# Mutations at the interface of a minibinder and a Methylobacterium DUF6894 protein

A tryptophan near the end of a long β-strand is the landmark of this site on a DUF6894 domain-containing protein from Methylobacterium. The site comprises that strand and a neighboring helical stretch, and the binder is a 94-residue miniprotein. All structures and binding effects described here are computed, and none comes from a measurement.

Target sequence: MCHTPCYLTDTDDGRIFVPGNPVSGFDCPRKARAAADRALGSMTTEVLPGGERHVLRAIVRDEADQVIYEAAVTFAGEWKIPIAA

Starting binder sequence: SEEDEEFFNFILNRIKEFAEDVAKGDTEALYKLISIVVKNADELAKFADEYIFPFTADGKEWTLKIKLFSDGNFTLILEDSDYSVKLEYKRREN

Co-folded model of the target and the binder:
Amino acid sequence: MCHTPCYLTDTDDGRIFVPGNPVSGFDCPRKARAAADRALGSMTTEVLPGGERHVLRAIVRDEADQVIYEAAVTFAGEWKIPIAA
Amino acid sequence: SEEDEEFFNFILNRIKEFAEDVAKGDTEALYKLISIVVKNADELAKFADEYIFPFTADGKEWTLKIKLFSDGNFTLILEDSDYSVKLEYKRREN
């Protein structure tokens, strides 16, 4: 249950945007930020949409829908030598 | 102090261990690597703005390079002779 003040964490893995749920909200911005960072870490272990570059996002917003924290992980791989098909 | 030095060395060792696991193909270790760096970036940045961890995994020579910025952002480069992956973590507080 989320008490006032209430902070919600939204996530976006580049394919699916998941808005925060008040049932799982936080009453402290530091806790919500920690949850956003944990969510970013967890998303890196999942199968991502195709493409050469991956961007994962998490944001924390307050009850007035103001974004108070945002974080993103961008990663891409590069072969140092030619690879065979 | 000895307690601070011991904690610092523990964190560095855990970072190296997670990087070794990632190099062996443990995708769960990538989350752990990101998480431990995120949690400790400010402390790590006090002593250096770049950390380099050479290691051997599965018969290959690897390097993990972590570059820390004053705003709490960081980059990770994990590479061997054939392949390099770069991860950029960016955050902003309002």

In the starting model, the binder's fourth strand pairs with the target's strand through backbone hydrogen bonds to alternate residues from target I68 to K80. The binder's second helix rests against target D37, G41 and T44. Each trial mutates the running best, initially this design, and is compared with it. Mutations always refer to the binder.

## 1. V85K

The predicted affinity class for V85K is unaltered. Binder V85, on the fourth strand, lies against target G77, whereas the lysine only grazes target V47, L48 and F75 through G77. The valine's small contact appears dispensable, and the added charge finds no partner. The starting design remains the running best.

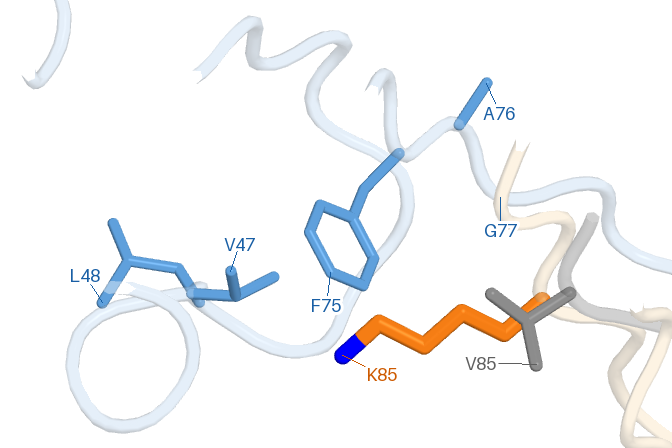
V85K near target V47, L48, F75, A76 and G77, with the old side chain gray, the new one orange and target residues blue. Here and below, any dashes link polar atoms that lie close in one sampled model; the discussion ignores those that don't recur across predictions.

## 2. R92K

R92K is predicted to be neutral for binding the target. Binder R92, also on the fourth strand, meets target E70 through both backbone hydrogen bonding and a salt bridge. Lysine keeps the backbone pairing but loses the bridge, which suggests that this ion pair contributes little. The mutation is not retained.

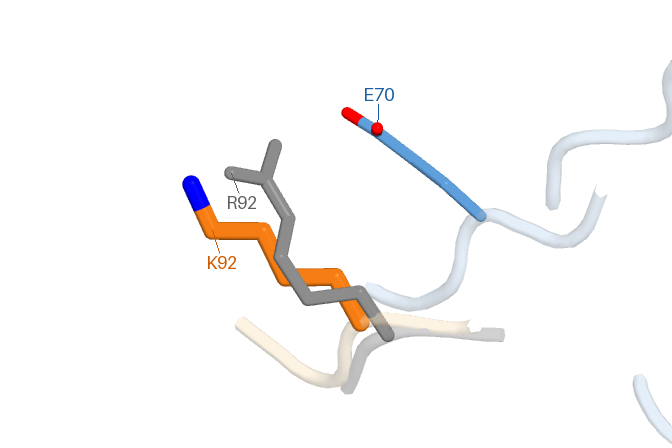
R92K beside target E70.

## 3. S81D/L87K/E88R/R92L

The S81D/L87K/E88R/R92L variant is predicted to bind the target much worse. No reliable pose emerges, so its contacts cannot be described. Beforehand, binder S81 sits in a loop, skimming target K80, L87 lies against target V73 and F75, and E88 and R92 pair with the target backbone. Placing lysine against two hydrophobic side chains is a plausible liability, but the four effects cannot be separated. The set is discarded.

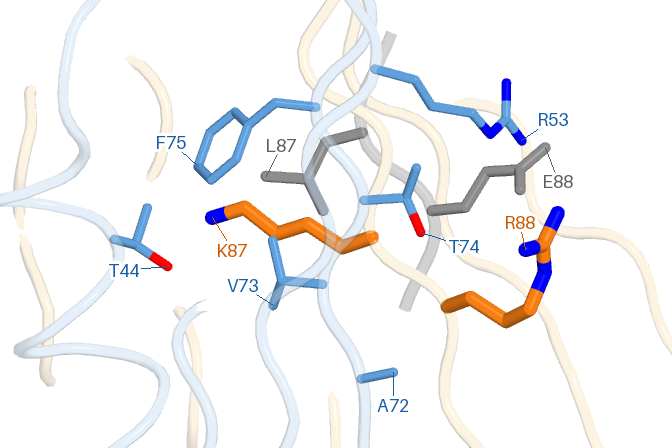
L87K and E88R with target T44, R53, A72, V73, T74 and F75.

## 4. E79T/Y83M/R92Y

With E79T/Y83M/R92Y, modelled binding suffers severely. The complex again has no dependable geometry. The mutations remove the acid of binder E79, on the third strand, which bridges to target K80; the ring of Y83, which covers target G77, E78 and W79; and the charge of R92. Trial 2 suggests that the R92 bridge is expendable, but no single culprit can be identified. The starting design stands.

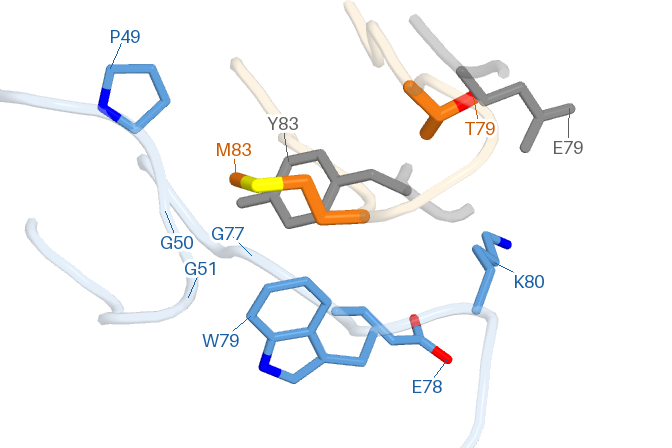
Y83M and E79T with target P49, G50, G51 and G77 through K80.

## 5. S84R

S84R is expected to leave binding as is. Binder S84 pairs with the backbone of target E78, while arginine makes only glancing contact with target A76 through E78. No salt bridge forms despite the nearby acid, and the contacts do not explain why the weaker pairing carries no apparent cost. Serine is kept.

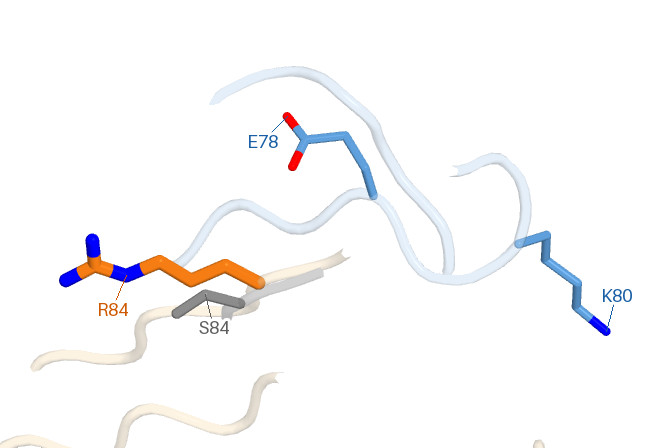
S84R beside target E78 and K80.

## 6. E28Y

For E28Y, the computed affinity class is unchanged. Binder position 28, on the second helix, scarcely reaches target T45 as either glutamate or tyrosine. An aromatic ring presumably offers little at the rim, where it has no surface to bury. The running best is unchanged.

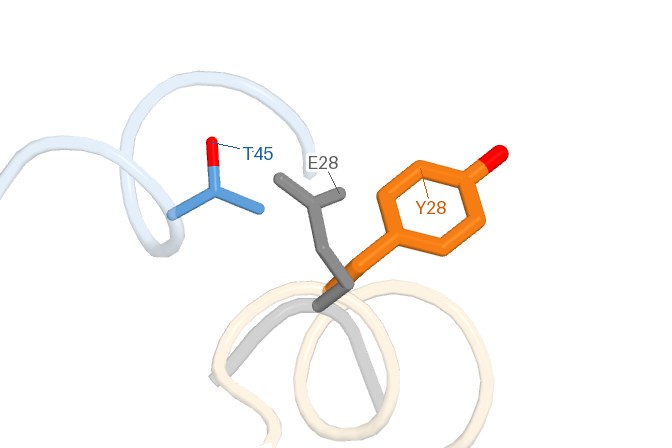
E28Y near target T45.

## 7. L87A

L87A is a large predicted gain for binding the target. Binder L87 presses against target V73 and F75, whereas alanine only brushes target T74 and F75. The binder's second helix also shifts its contacts: Y31 gains target T45, and I34 exchanges target T44 for V73.

A reasonable inference is that leucine crowds this junction, and that trimming it lets the helix settle against the target. Trial 3, with a long lysine here, is compatible with that reading. This variant becomes the running best.

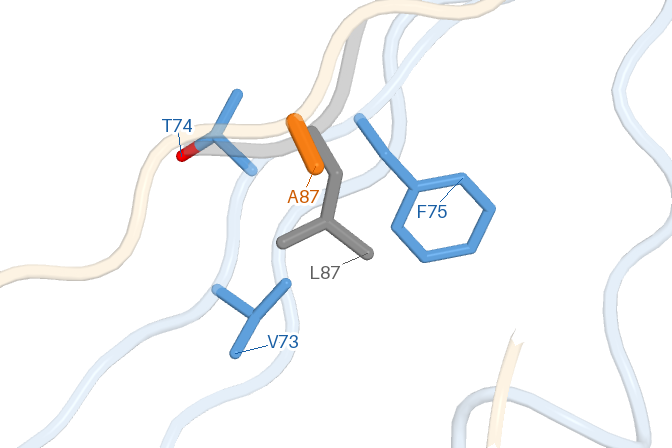
L87A facing target V73, T74 and F75.

## 8. R91A

The R91A variant binds the target worse in the prediction. Both arginine and alanine at this fourth-strand position touch target Y69 and A71, so the contacts alone do not explain the decline. The longer side chain may cover the tyrosine ring more fully. R91 is kept.

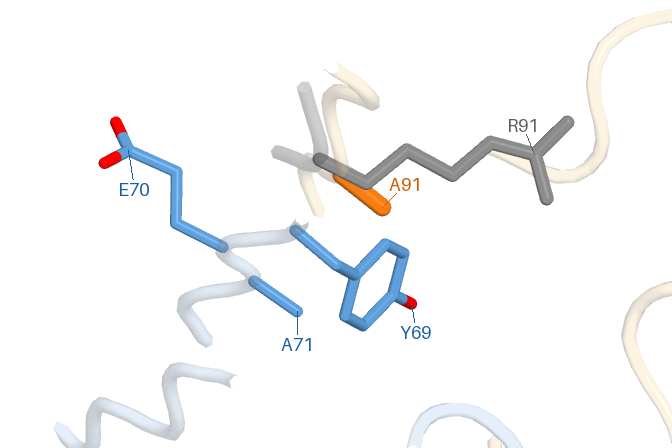
R91A beside target Y69, E70 and A71.

## 9. E79R/D82N/S84D/R92T

Under E79R/D82N/S84D/R92T, predicted binding falls sharply. Binder R79 puts a positive charge near target K80, replacing a salt bridge. Binder D84 forms a new bridge to that lysine, N82 adds contact with target W79 and I81, and T92 preserves the backbone pairing with target E70. Binder Y31 also loses target T45. Repulsion at position 79 may outweigh the additions, although it is not tested alone. None of the four is retained.

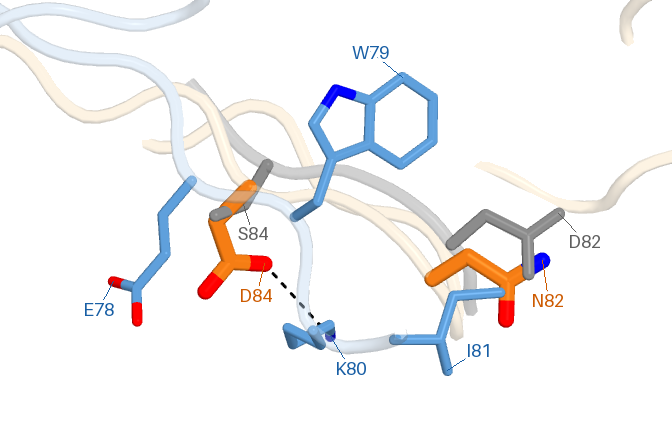
S84D and D82N with target E78, W79, K80 and I81.

## 10. K86H

K86H is expected to have little effect on binding. Lysine and histidine at this fourth-strand position both pair with the backbone of target A76. A contact made by the main chain plausibly tolerates either side chain. The running best still carries only L87A.

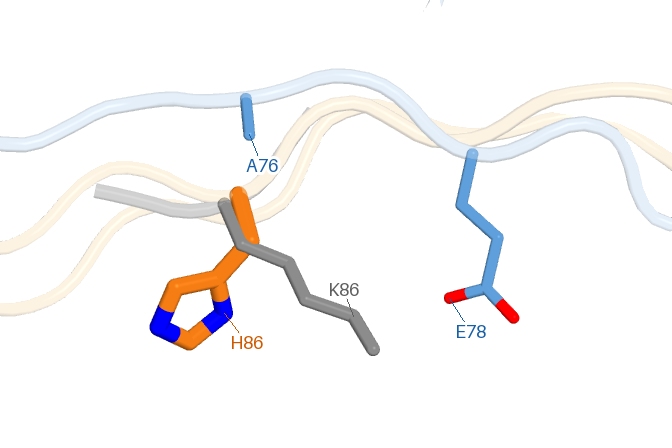
K86H beside target A76 and E78.

## 11. D82E/K90L/R91K/E93K

The predicted affinity class for D82E/K90L/R91K/E93K is heavily compromised. Binder positions 82 and 90 keep their backbone bonds to target K80 and A72, E82 adds contact with target I81, and K91 still touches target Y69 and A71. The clearest change is at binder position 93, where glutamate bridges to target R33 and rests on Y69. Lysine loses both contacts and brings a like charge close to R33, a likely but unisolated cause. The set is dropped.

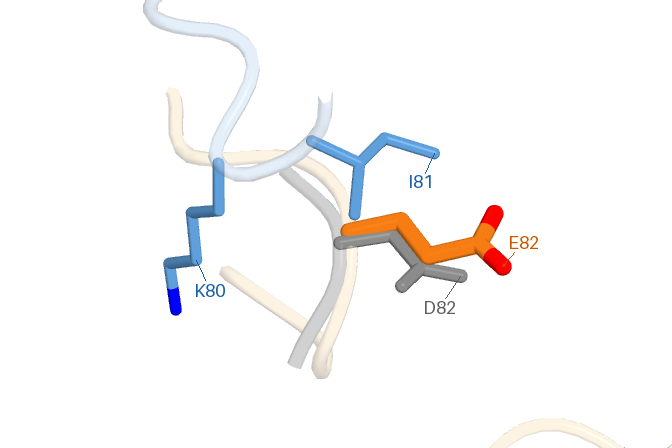
D82E beside target K80 and I81.

## 12. D80R/D82E/R91F

D80R/D82E/R91F is a large predicted loss for binding the target. The variant cannot be placed with confidence. In the running best, binder loop residues D80 and D82 hydrogen-bond to target K80, and R91 lies on target Y69 and A71. Arginine near the target lysine could be repulsive, but D82E and R91F may also contribute. The running best stays as it is.

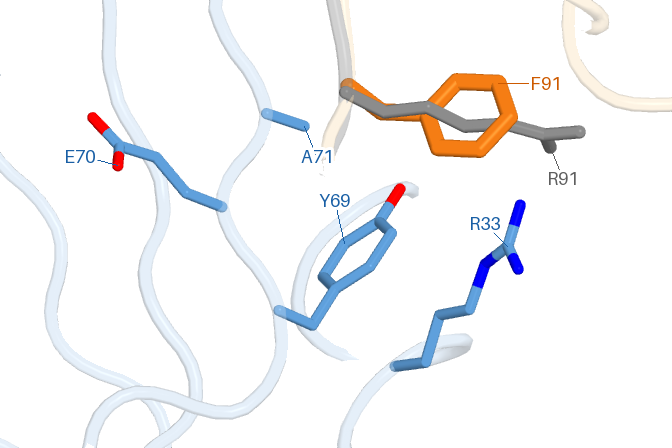
R91F with target R33, Y69, E70 and A71.

## 13. Y31F/N40H/K86H

The Y31F/N40H/K86H variant is modelled to bind the target better. Binder Y31 touches target T44 and T45, and phenylalanine extends this to target G41, M43, L56 and F75. Binder Y83 also gains target L48. Position 40, on the second helix, makes no persistent target contact before or after, and H86 keeps the backbone pairing with target A76.

Removing the hydroxyl may let the ring enter a more hydrophobic pocket. K86H is neutral alone in trial 10, but Y31F and N40H are not separated. All three are carried forward.

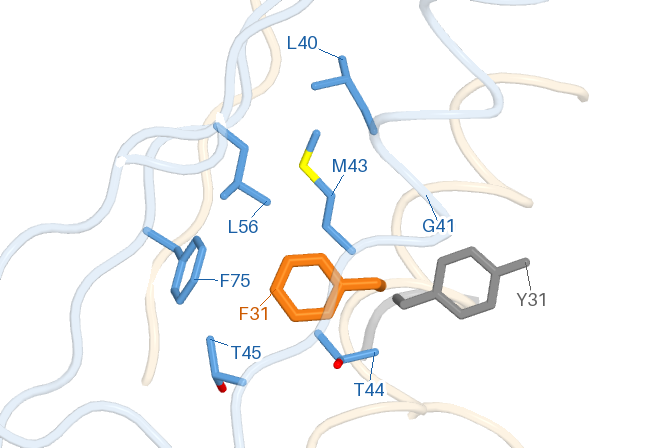
Y31F among target L40, G41, M43, T44, T45, L56 and F75.

## 14. D80G/D82Y/V85A/E93I

With D80G/D82Y/V85A/E93I, computed binding improves. Binder G80 and Y82 keep their hydrogen bonds to target K80, and Y82 adds contact with target W79. Alanine at position 85 gives up the valine's contact with target P49. Binder I93 still rests on target R33 and Y69, without the salt bridge.

In the binder's second helix, T27 gains a hydrogen bond to the backbone of target E46, and L30 reaches target L48 and P49, while F31 loses target L56. Better nonpolar packing may account for the gain, which belongs to the group as a whole. All four enter the running best.

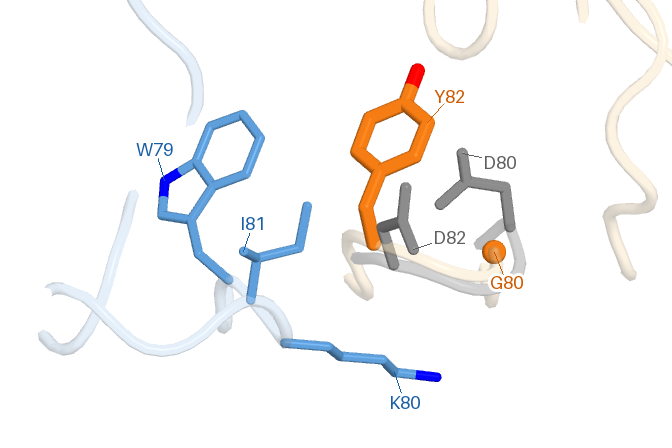
D82Y and D80G beside target W79, K80 and I81.

## 15. T27W/F31S/N94W

T27W/F31S/N94W is expected to leave binding about where it is. Binder W27 trades the threonine's contacts with target E46, V47 and L48 for P49 and W79. Binder S31 loses target F75 but hydrogen-bonds to target G41, T44 and T45. The terminal W94 spreads over target V67 through E70, keeping its backbone pairing with I68. Gains and losses may cancel, and the set is not adopted.

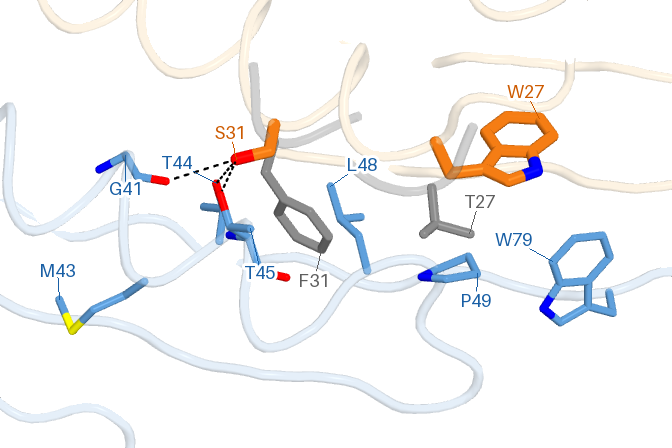
F31S and T27W with target G41, M43, T44, T45, L48, P49 and W79.

## 16. Y89F

For Y89F, the modelled affinity class is compromised. Binder Y89, on the fourth strand, hydrogen-bonds to target D37 and Y69, linking the target's helix and strand. Phenylalanine touches target L40, A71 and V73 but can make neither bond. The extra hydrophobic contact apparently does not replace a hydroxyl with two polar partners. Y89 is kept.

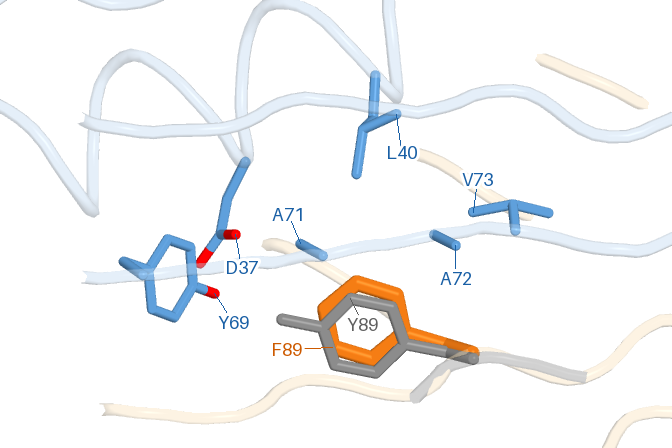
Y89F among target D37, L40, Y69, A71, A72 and V73.

## 17. V22I/T27E/T56V/Y89F

V22I/T27E/T56V/Y89F is predicted to be a setback for binding the target. Binder position 22, on the first helix, loses target L48, and position 27 loses target E46, V47 and L48. Position 56, on the first strand, has no lasting target contact in either form. F89 again lacks the bonds to target D37 and Y69. Given trial 16, Y89F probably contributes, though it need not act alone. The set is rejected.

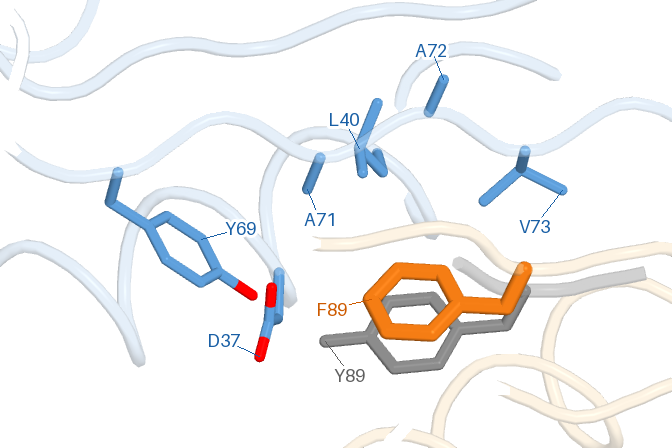
Y89F, from the combined variant, with target D37, L40, Y69, A71, A72 and V73.

## 18. T27E

The T27E variant is computed to bind the target worse. Binder T27 hydrogen-bonds to the backbone of target E46 and lies against V47 and L48, whereas glutamate merely grazes target V47 and P49. Binder L30 also loses target L48. The tryptophan variant in trial 15 lacks that hydrogen bond too without a net loss, so the likelier problem is a negative charge beside a nonpolar patch and an acidic residue. T27 is kept.

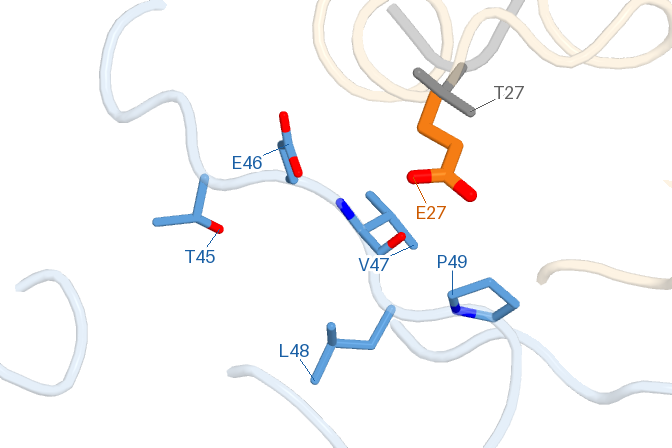
T27E near target T45, E46, V47, L48 and P49.

## 19. A19I

With A19I, predicted binding improves. Neither residue at this first-helix position makes sustained contact with the target. Elsewhere, binder F31 gains target P49, I34 gains target T44 and V38 gains target L40, while T27 loses target E46, V47 and L48. The effect appears indirect, perhaps because the larger side chain repacks the binder and repositions its second helix. The mutation is retained.

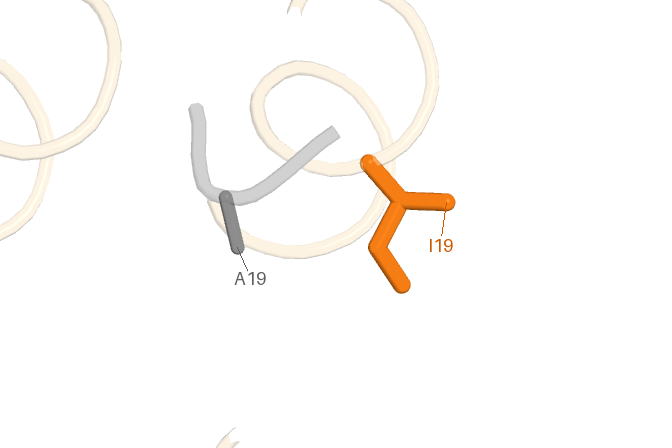
A19I, with the previous binder superimposed on the new pose and no target residue close enough to draw.

## The resulting design

The best design overall carries A19I/Y31F/N40H/D80G/D82Y/V85A/K86H/L87A/E93I. It is predicted to bind far better than the starting design, with a confidently modelled interface.

Final binder sequence: SEEDEEFFNFILNRIKEFIEDVAKGDTEALFKLISIVVKHADELAKFADEYIFPFTADGKEWTLKIKLFSDGNFTLILEGSYYSAHAEYKRRIN

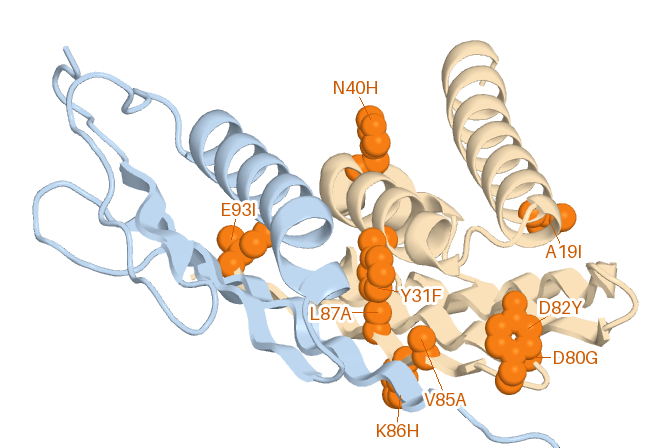
The whole final complex, with the target pale blue, the binder pale orange and side chains that differ from the start as orange spheres.

## What the predictions favor

The predictions favor a binder strand paired along target I68 to K80, through the backbone of the even-numbered binder positions from 82 to 94. Conservative changes at positions 86 and 92 are tolerated. Among the side chains between them, the models prefer a small alanine at 87, a tyrosine at 89 whose hydroxyl reaches target D37 and Y69, and arginine over alanine at 91. Tyrosines at 82 and 83 cover the region around target W79, and isoleucine at 93 rests on target R33 and Y69, although none of these three is tested alone.

The binder's second helix supplies the other half of the interface. Nonpolar F31, I34 and V38 cover target L40, T44, L48, P49 and F75, and S35 hydrogen-bonds to the backbone of target G41. Serine at 31 is tolerated alongside two added tryptophans. Isoleucine at 19 is favored without touching the target, possibly by seating this helix.

The predictions argue against bulk at binder position 87, loss of the hydroxyl at 89 and glutamate at 27. On evidence from combined mutations only, they also discourage positive charge at binder positions 79, 80 and 93, near target K80 and R33.